The target is a single-stranded DNA-binding protein from Sciscionella.

Target sequence: MNQTVLTVVGNVATDPVLRKTAEQIPVANFRLASTERRFDKELGQWVDGDTLFIAVTSWRKLAERVGETLRTGDPVVVTGKIVTKSFEHEGNMRTVTEMTGYAIGPNIARCSVTVRRANHELEPVEWVPEVAA

Starting binder: GEKRKELLRKLREYKREKFEEMAKSAKKMIEKGKSADEIEEFIHYFTLDSMNKFLRKNGVKNKNLVFAVARYFSKFEEKKLKEFLKEVRERQ

Co-folded model of the target and the binder:
Amino acid sequence: MNQTVLTVVGNVATDPVLRKTAEQIPVANFRLASTERRFDKELGQWVDGDTLFIAVTSWRKLAERVGETLRTGDPVVVTGKIVTKSFEHEGNMRTVTEMTGYAIGPNIARCSVTVRRANHELEPVEWVPEVAA
Amino acid sequence: GEKRKELLRKLREYKREKFEEMAKSAKKMIEKGKSADEIEEFIHYFTLDSMNKFLRKNGVKNKNLVFAVARYFSKFEEKKLKEFLKEVRERQ
């Protein structure tokens, strides 16, 4: 098994498109841009370098979360496998390289994030919370 | 500025050309009885390939310009996907 796994830090370049296959499996597609940063000694500041542009496909629950959560511009970290897909057009085989996302999250170095945690069901039924909360 | 205006002009013409190519191929796939999933896959990868080639040919490296091109193709893909998939489902 020779999967190529990599991590890309960048920004969402297109709003995710969420759909379902004929088998009702959720799938979401978006594009990711990762721009290198280089320090320019003459300007005394960081400047943009080369950009990696790559499509990301996510499946099932991850796809649903992607569709609900991500929008163009969002800073993200994506870990996943890179694959080359083939398709035919006018009798010619063409190839496109994309990622299948395994883990996707906000890059909290670049944004403020609130995480909804799973467990708040332990409040007693008979316990009355403060009204001014 | 002037480079952004020229790029957008090239983008509109390129997109029109690629839509005609995609529509021709998708119609052939429908005639051959290809599934909705197969046509969705074709439209997705054809659009991605077309966009990547446009960015490469025009040397688009500026992040904001890459986003603008990507958004333009993404909206186009979504619109056309709905059209072709509706036709496929009506024929099956």

All structures here are computed, and each mutation's effect is inferred from those predictions rather than measured.

## Variant 1

Binder Leu55, in helix 2, rests against target Phe53. In what direction, if any, does Leu55Val move predicted binding?

Sharply upward, making this the current lead. Valine keeps the contact, while binder His44 and Thr47 gain hydrogen bonds to target Arg31 and contacts with target Arg19 and Ala22 disappear. The shorter side chain may let the helix settle differently.

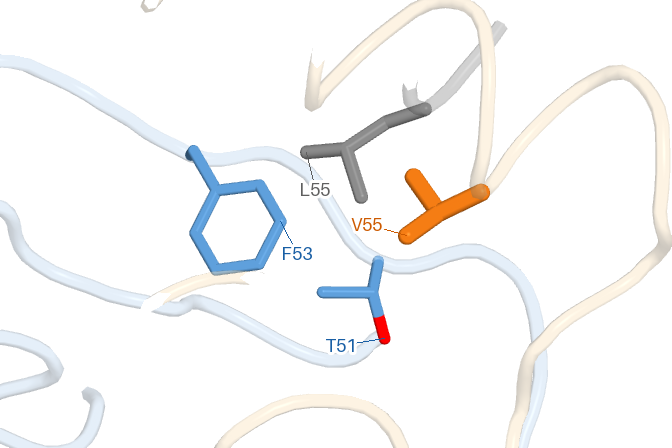
Leu55Val beside target Thr51 and Phe53, with the old side chain gray, the new one orange and target residues blue. Throughout, dashed lines are the polar contacts of just the one model drawn; the discussion ignores those that don't recur across predictions.

## Variant 2

In helix 3, binder Lys63 hydrogen-bonds to target Asn11, while Ser74 and Glu77 graze target Thr14 and Arg31. Do Lys63Ser, Ser74Gly and Glu77Gln improve predicted binding, or are they a liability?

Neither, so the lead stands. All three positions let go of the target, suggesting that their contacts are dispensable.

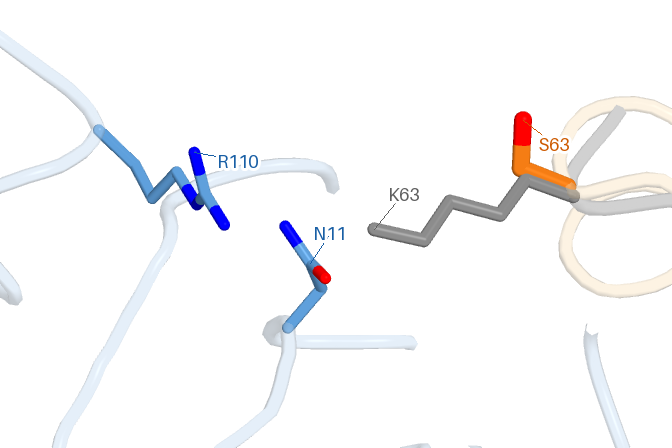
Lys63Ser with target Asn11 and Arg110.

## Variant 3

Binder Glu21 and Ser25, in helix 1, hydrogen-bond to target His89; Val66, in helix 3, touches target Thr51 and Phe53. Do Glu21Asp, Ser25Gln and Val66Lys raise predicted affinity?

No, they reduce it. Asp21 and Gln25 touch target His89 without hydrogen-bonding to it, and Lys66 leaves target Phe53 for Thr35. Either loss could matter.

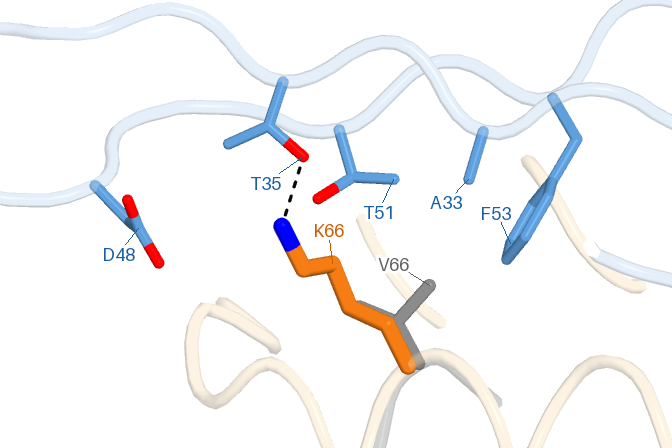
Val66Lys near target Thr35, Thr51 and Phe53.

## Variant 4

In helix 2, binder Phe46 lies against target Phe87 and His89, and Leu48 against target Arg31, Phe53, Ala55 and Val96. Are Phe46Ser and Leu48Gly a predicted upgrade?

No, a large downgrade. Ser46 loses contact and Gly48 only brushes target Arg31. Stripping away hydrophobic bulk probably leaves gaps, and glycine may also loosen the helix.

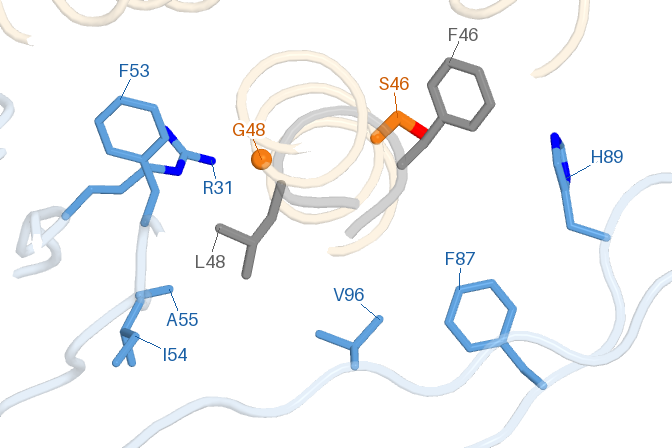
Leu48Gly and Phe46Ser with target Arg31, Phe53, Phe87, His89 and Val96.

## Variant 5

Binder Asp49, in helix 2, touches target Phe87 and forms a salt bridge with target Arg94. Which way, if any, does Asp49Val move predicted binding?

It stays put, as does the lead. Valine touches target Phe87 and Val96, so nonpolar contact may offset the lost bridge.

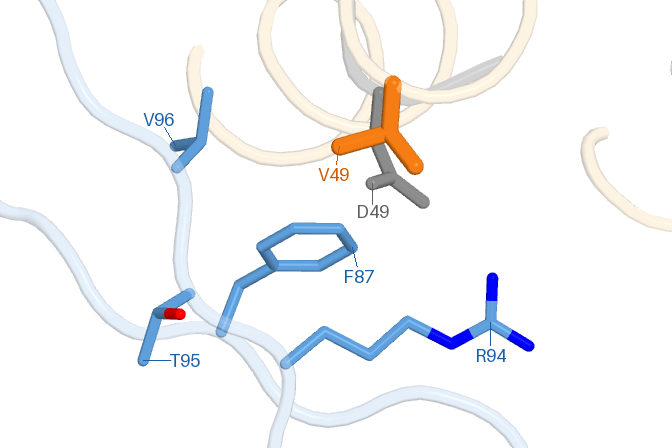
Asp49Val among target Phe87, Arg94 and Val96.

## Variant 6

In helix 2, binder Met51 touches target Arg31 and Phe53, and Asn52 hydrogen-bonds to the Phe53 backbone. Binder Lys61, in a loop, pairs with target Asp50. Do Met51Lys, Asn52Ile and Lys61His help or hurt predicted binding?

They hurt badly. The binder can no longer be placed reliably, so its contacts are unknown. Repulsion between Lys51 and target Arg31 is plausible, as is the loss of the old polar bonds.

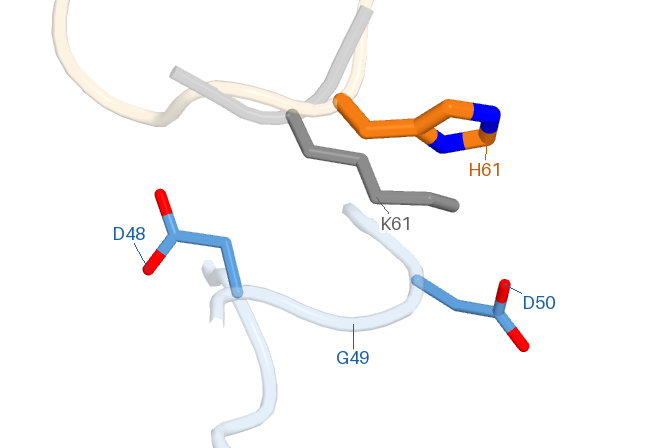
Lys61His beside target Asp48, Gly49 and Asp50.

## Variant 7

Binder Phe42, in helix 2, meets target Phe87. In helix 3, Phe67 covers target Asn11, Ala13 and Gly73, and Val69 touches target Phe53. Do Phe42Glu, Phe67Val and Val69Leu bring a predicted gain in affinity?

No, a steep loss. Glu42 only skims the like-charged target Glu88, Val67 hardly reaches its patch, and Leu69 disengages. Losing the broad aromatic faces is a likely contributor.

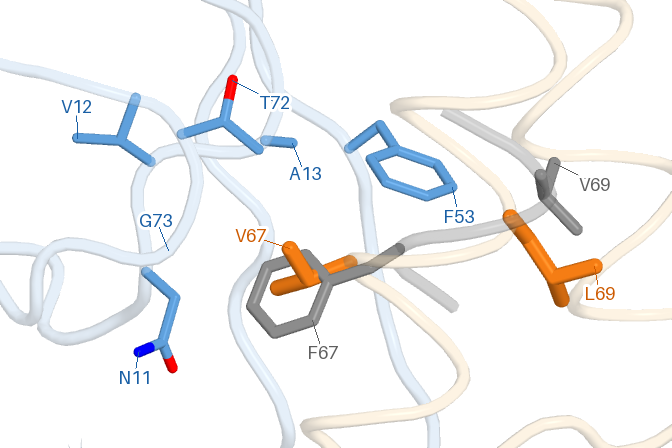
Phe67Val and Val69Leu near target Asn11, Ala13, Phe53 and Gly73.

## Variant 8

Binder Lys53, in helix 2, sits near the similarly positive target Arg94, and Val66 touches target Thr51 and Phe53. Are Lys53Gln and Val66Ile a predicted upgrade?

Yes, and both pass into the current lead. Neutral Gln53 just grazes target Arg94, while Ile66 keeps valine's partners. Reduced repulsion, a fuller hydrophobic fit or both could be responsible.

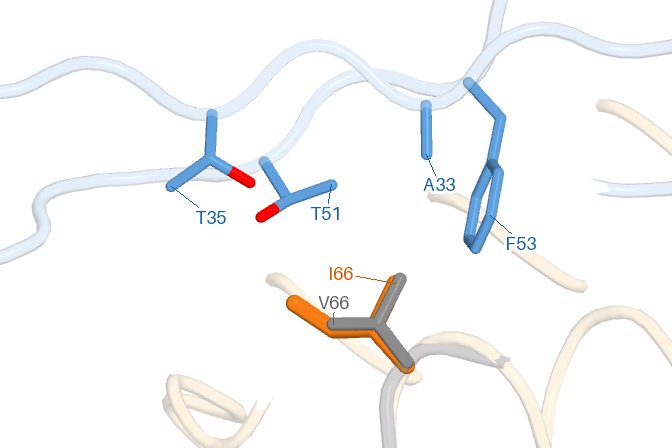
Val66Ile near target Thr51 and Phe53.

## Variant 9

Binder Met51 touches target Arg31 and Phe53, Val69 touches the same Phe53, and Glu77 now pairs with that Arg31. Where do Met51Tyr, Val69Ala and Glu77Asp take predicted binding?

Far downward. Tyr51 keeps its partners, but the shorter Ala69 and Asp77 lose theirs. Binder His44 and Thr47 also lose their hydrogen bonds to target Arg31, perhaps because the tyrosine ring shifts the helix.

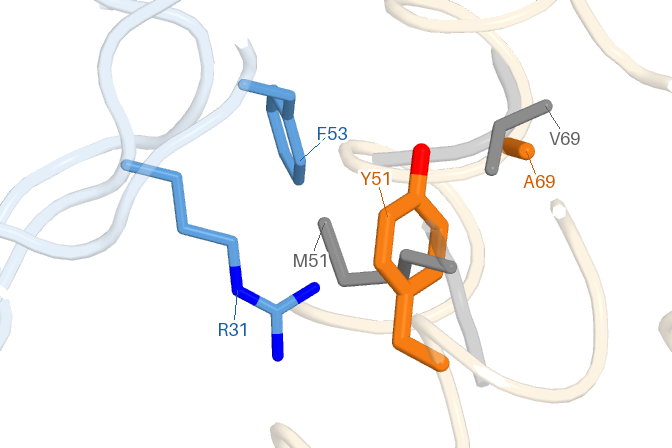
Met51Tyr and Val69Ala with target Arg31 and Phe53.

## Variant 10

Binder Glu21 bonds to target His89, Asp49 pairs with target Arg94, and Ile66 touches target Thr51 and Phe53. Are Glu21Asp, Asp49Met and Ile66Gln an asset or a liability for predicted binding?

A serious liability. Asp21 keeps its hydrogen bond, Met49 gives up the salt bridge, and Gln66 bonds to target Thr51 but leaves Phe53. Since valine is tolerated at 49, the lost bridge alone seems insufficient; a polar residue at 66 is again suspect.

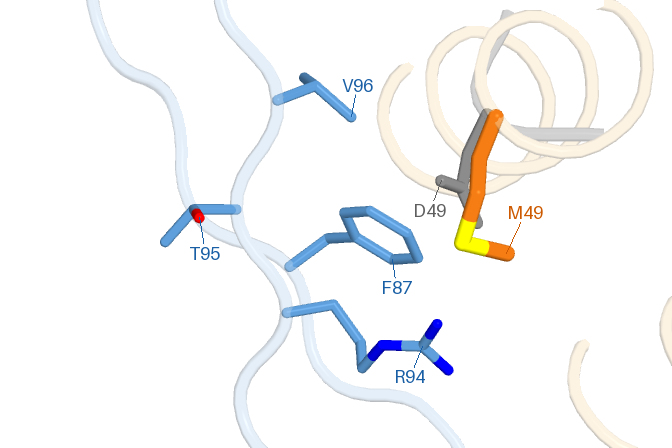
Asp49Met among target Phe87, Arg94 and Val96.

## Variant 11

Binder Glu21 bonds to target His89 near the negative Glu90. Binder Tyr45, in helix 2, touches target Lys85, Phe87 and Val96 and hydrogen-bonds to Glu98. Binder Lys79, in helix 3, has no lasting contact. Do Glu21Ser, Tyr45Leu and Lys79Arg increase predicted affinity?

Yes, and all three join the current lead. Ser21 hydrogen-bonds to target His89 and Glu90, presumably easing repulsion. Leu45 keeps the nonpolar contacts and may make room for its neighbours: binder His44 now bonds to target Glu98, and binder Glu41 pairs with target Lys85. Arg79 stays clear of the target. Individual contributions remain unresolved.

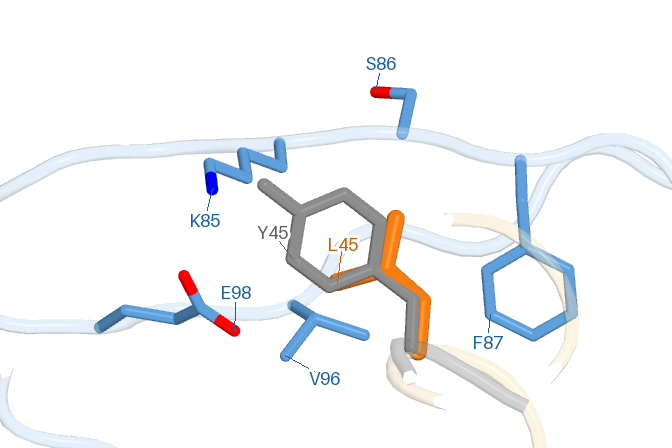
Tyr45Leu with target Lys85, Phe87, Val96 and Glu98.

## Variant 12

Binder Leu45 touches target Lys85, Phe87 and Val96, Lys63 bonds to target Asn11, and Ile66 meets target Thr51 and Phe53. Are Leu45Tyr, Lys63Leu and Ile66Val a predicted upgrade?

No, a downgrade. Tyr45 regains target Glu98, Leu63 touches Asn11 without bonding, and Val66 keeps its partners. Binder Glu41 and Lys61 lose their salt bridges. This fits a preference for Leu45 or Ile66 without isolating either.

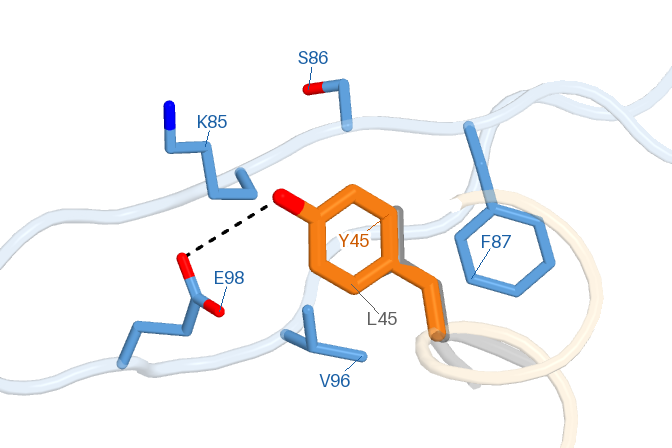
Leu45Tyr with target Lys85, Phe87, Val96 and Glu98.

## Variant 13

Binder Asp49 pairs with target Arg94, Met51 touches target Arg31 and Phe53, and Ser74 grazes target Thr14 and Arg31. In what direction, if any, do Asp49Met, Met51Trp and Ser74Glu move predicted binding?

Strongly downward. Met49 loses its salt bridge, Glu74 gains one with target Arg31, and Trp51 keeps its partners. Binder His44 releases Arg31, as it does with Tyr51, so a ring at 51 may crowd the site.

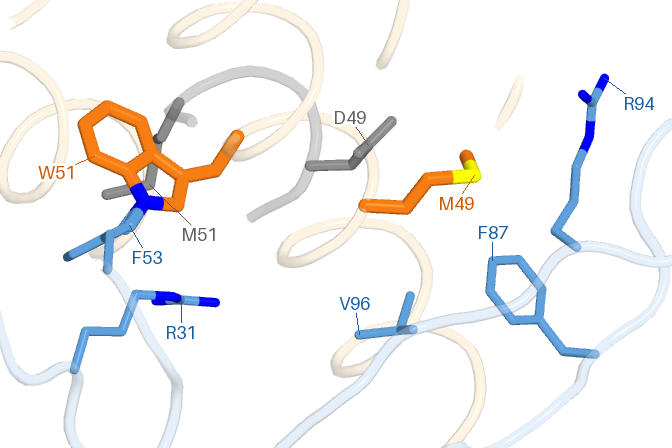
Asp49Met and Met51Trp with target Arg31, Phe53, Phe87 and Arg94.

## Variant 14

Binder Gln53 grazes target Arg94, Lys61 pairs with target Asp50, and Lys63 bonds to target Asn11. Do Gln53Ile, Lys61Arg and Lys63Arg improve predicted binding or impair it?

They impair it greatly. Ile53 still grazes its neighbour, but neither arginine keeps its lysine's bond, and binder His44 releases target Arg31. Charge alone seems insufficient; the bulkier arginine tips may fit poorly.

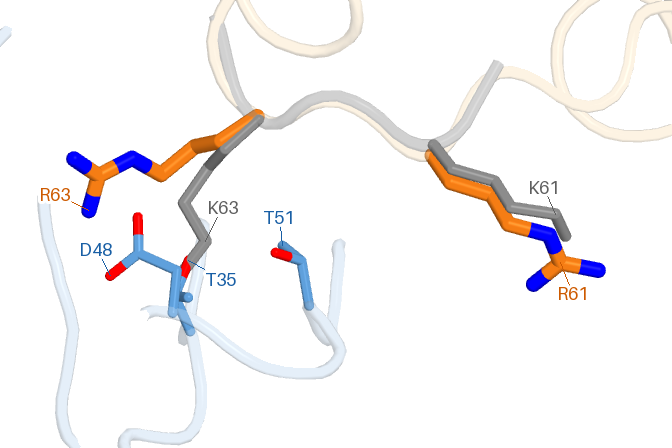
Lys61Arg and Lys63Arg near target Thr35, Asp48 and Thr51, with the old binder laid onto the new pose.

## Variant 15

Binder Lys3, in helix 1, has no persistent target contact. Is Lys3Glu predicted to gain affinity?

No, predicted affinity is essentially unchanged, and the lead stands. Glu3 also stays off the interface, probably too distant for the charge reversal to matter.

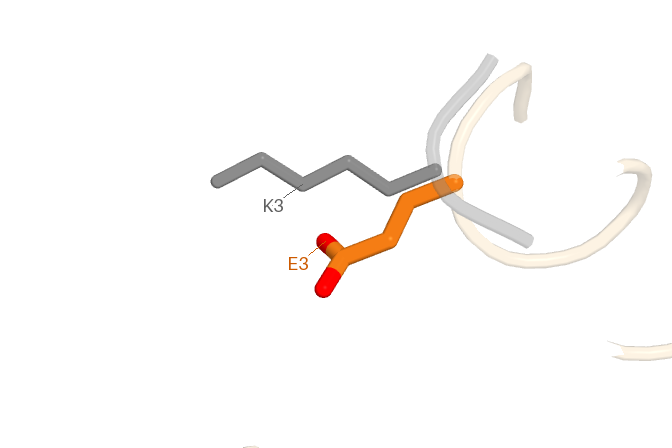
Lys3Glu, with no target residue near enough to draw.

## Variant 16

Binder Leu45 touches target Lys85, Phe87 and Val96, Gln53 grazes target Arg94, and Ala70, in helix 3, meets target Ala13 and Phe53. Are Leu45Met, Gln53Ile and Ala70Val a predicted upgrade?

No, a downgrade. Each keeps its partners, so direct contacts explain little. Binder His44 loses hydrogen bonds to target Arg31 and Glu98, hinting at a shifted fit.

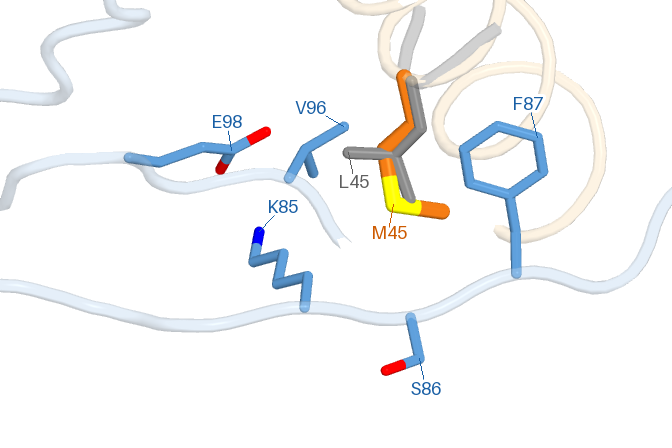
Leu45Met with target Lys85, Phe87, Val96 and Glu98.

## What the predictions favor

The best design is variant 11, carrying Glu21Ser, Tyr45Leu, Lys53Gln, Leu55Val, Val66Ile and Lys79Arg. It has a confidently modelled interface and far better predicted binding than the start.

Final sequence: GEKRKELLRKLREYKREKFESMAKSAKKMIEKGKSADEIEEFIHLFTLDSMNQFVRKNGVKNKNLIFAVARYFSKFEERKLKEFLKEVRERQ

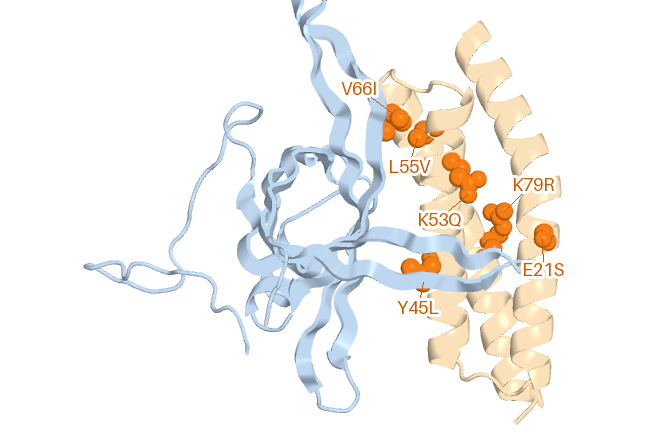
The final complex, with the target pale blue, the binder pale orange and side chains that differ from the start as orange spheres.

The predictions favor closely fitted hydrophobic side chains: binder Leu48, Met51, Val55, Ile66 and Ala70 around target Phe53; binder Phe42, Leu45 and Phe46 against target Phe87; and binder Phe67 over target Ala13. Only Val55 has its benefit isolated.

Among polar contacts, they favor binder His44 bonding to target Arg31 and Glu98, Asn52 to the target Phe53 backbone, and Lys61 to target Asp50. Neutral residues appear to suit binder positions 21 and 53, which face target Glu90 and Arg94. Position 49 accepts aspartate or valine.

On the evidence of combined mutations, the predictions discourage shrinking the large hydrophobic residues at binder positions 42, 46, 48 and 67, placing a ring or positive charge at 51, making 66 polar, or replacing Lys61.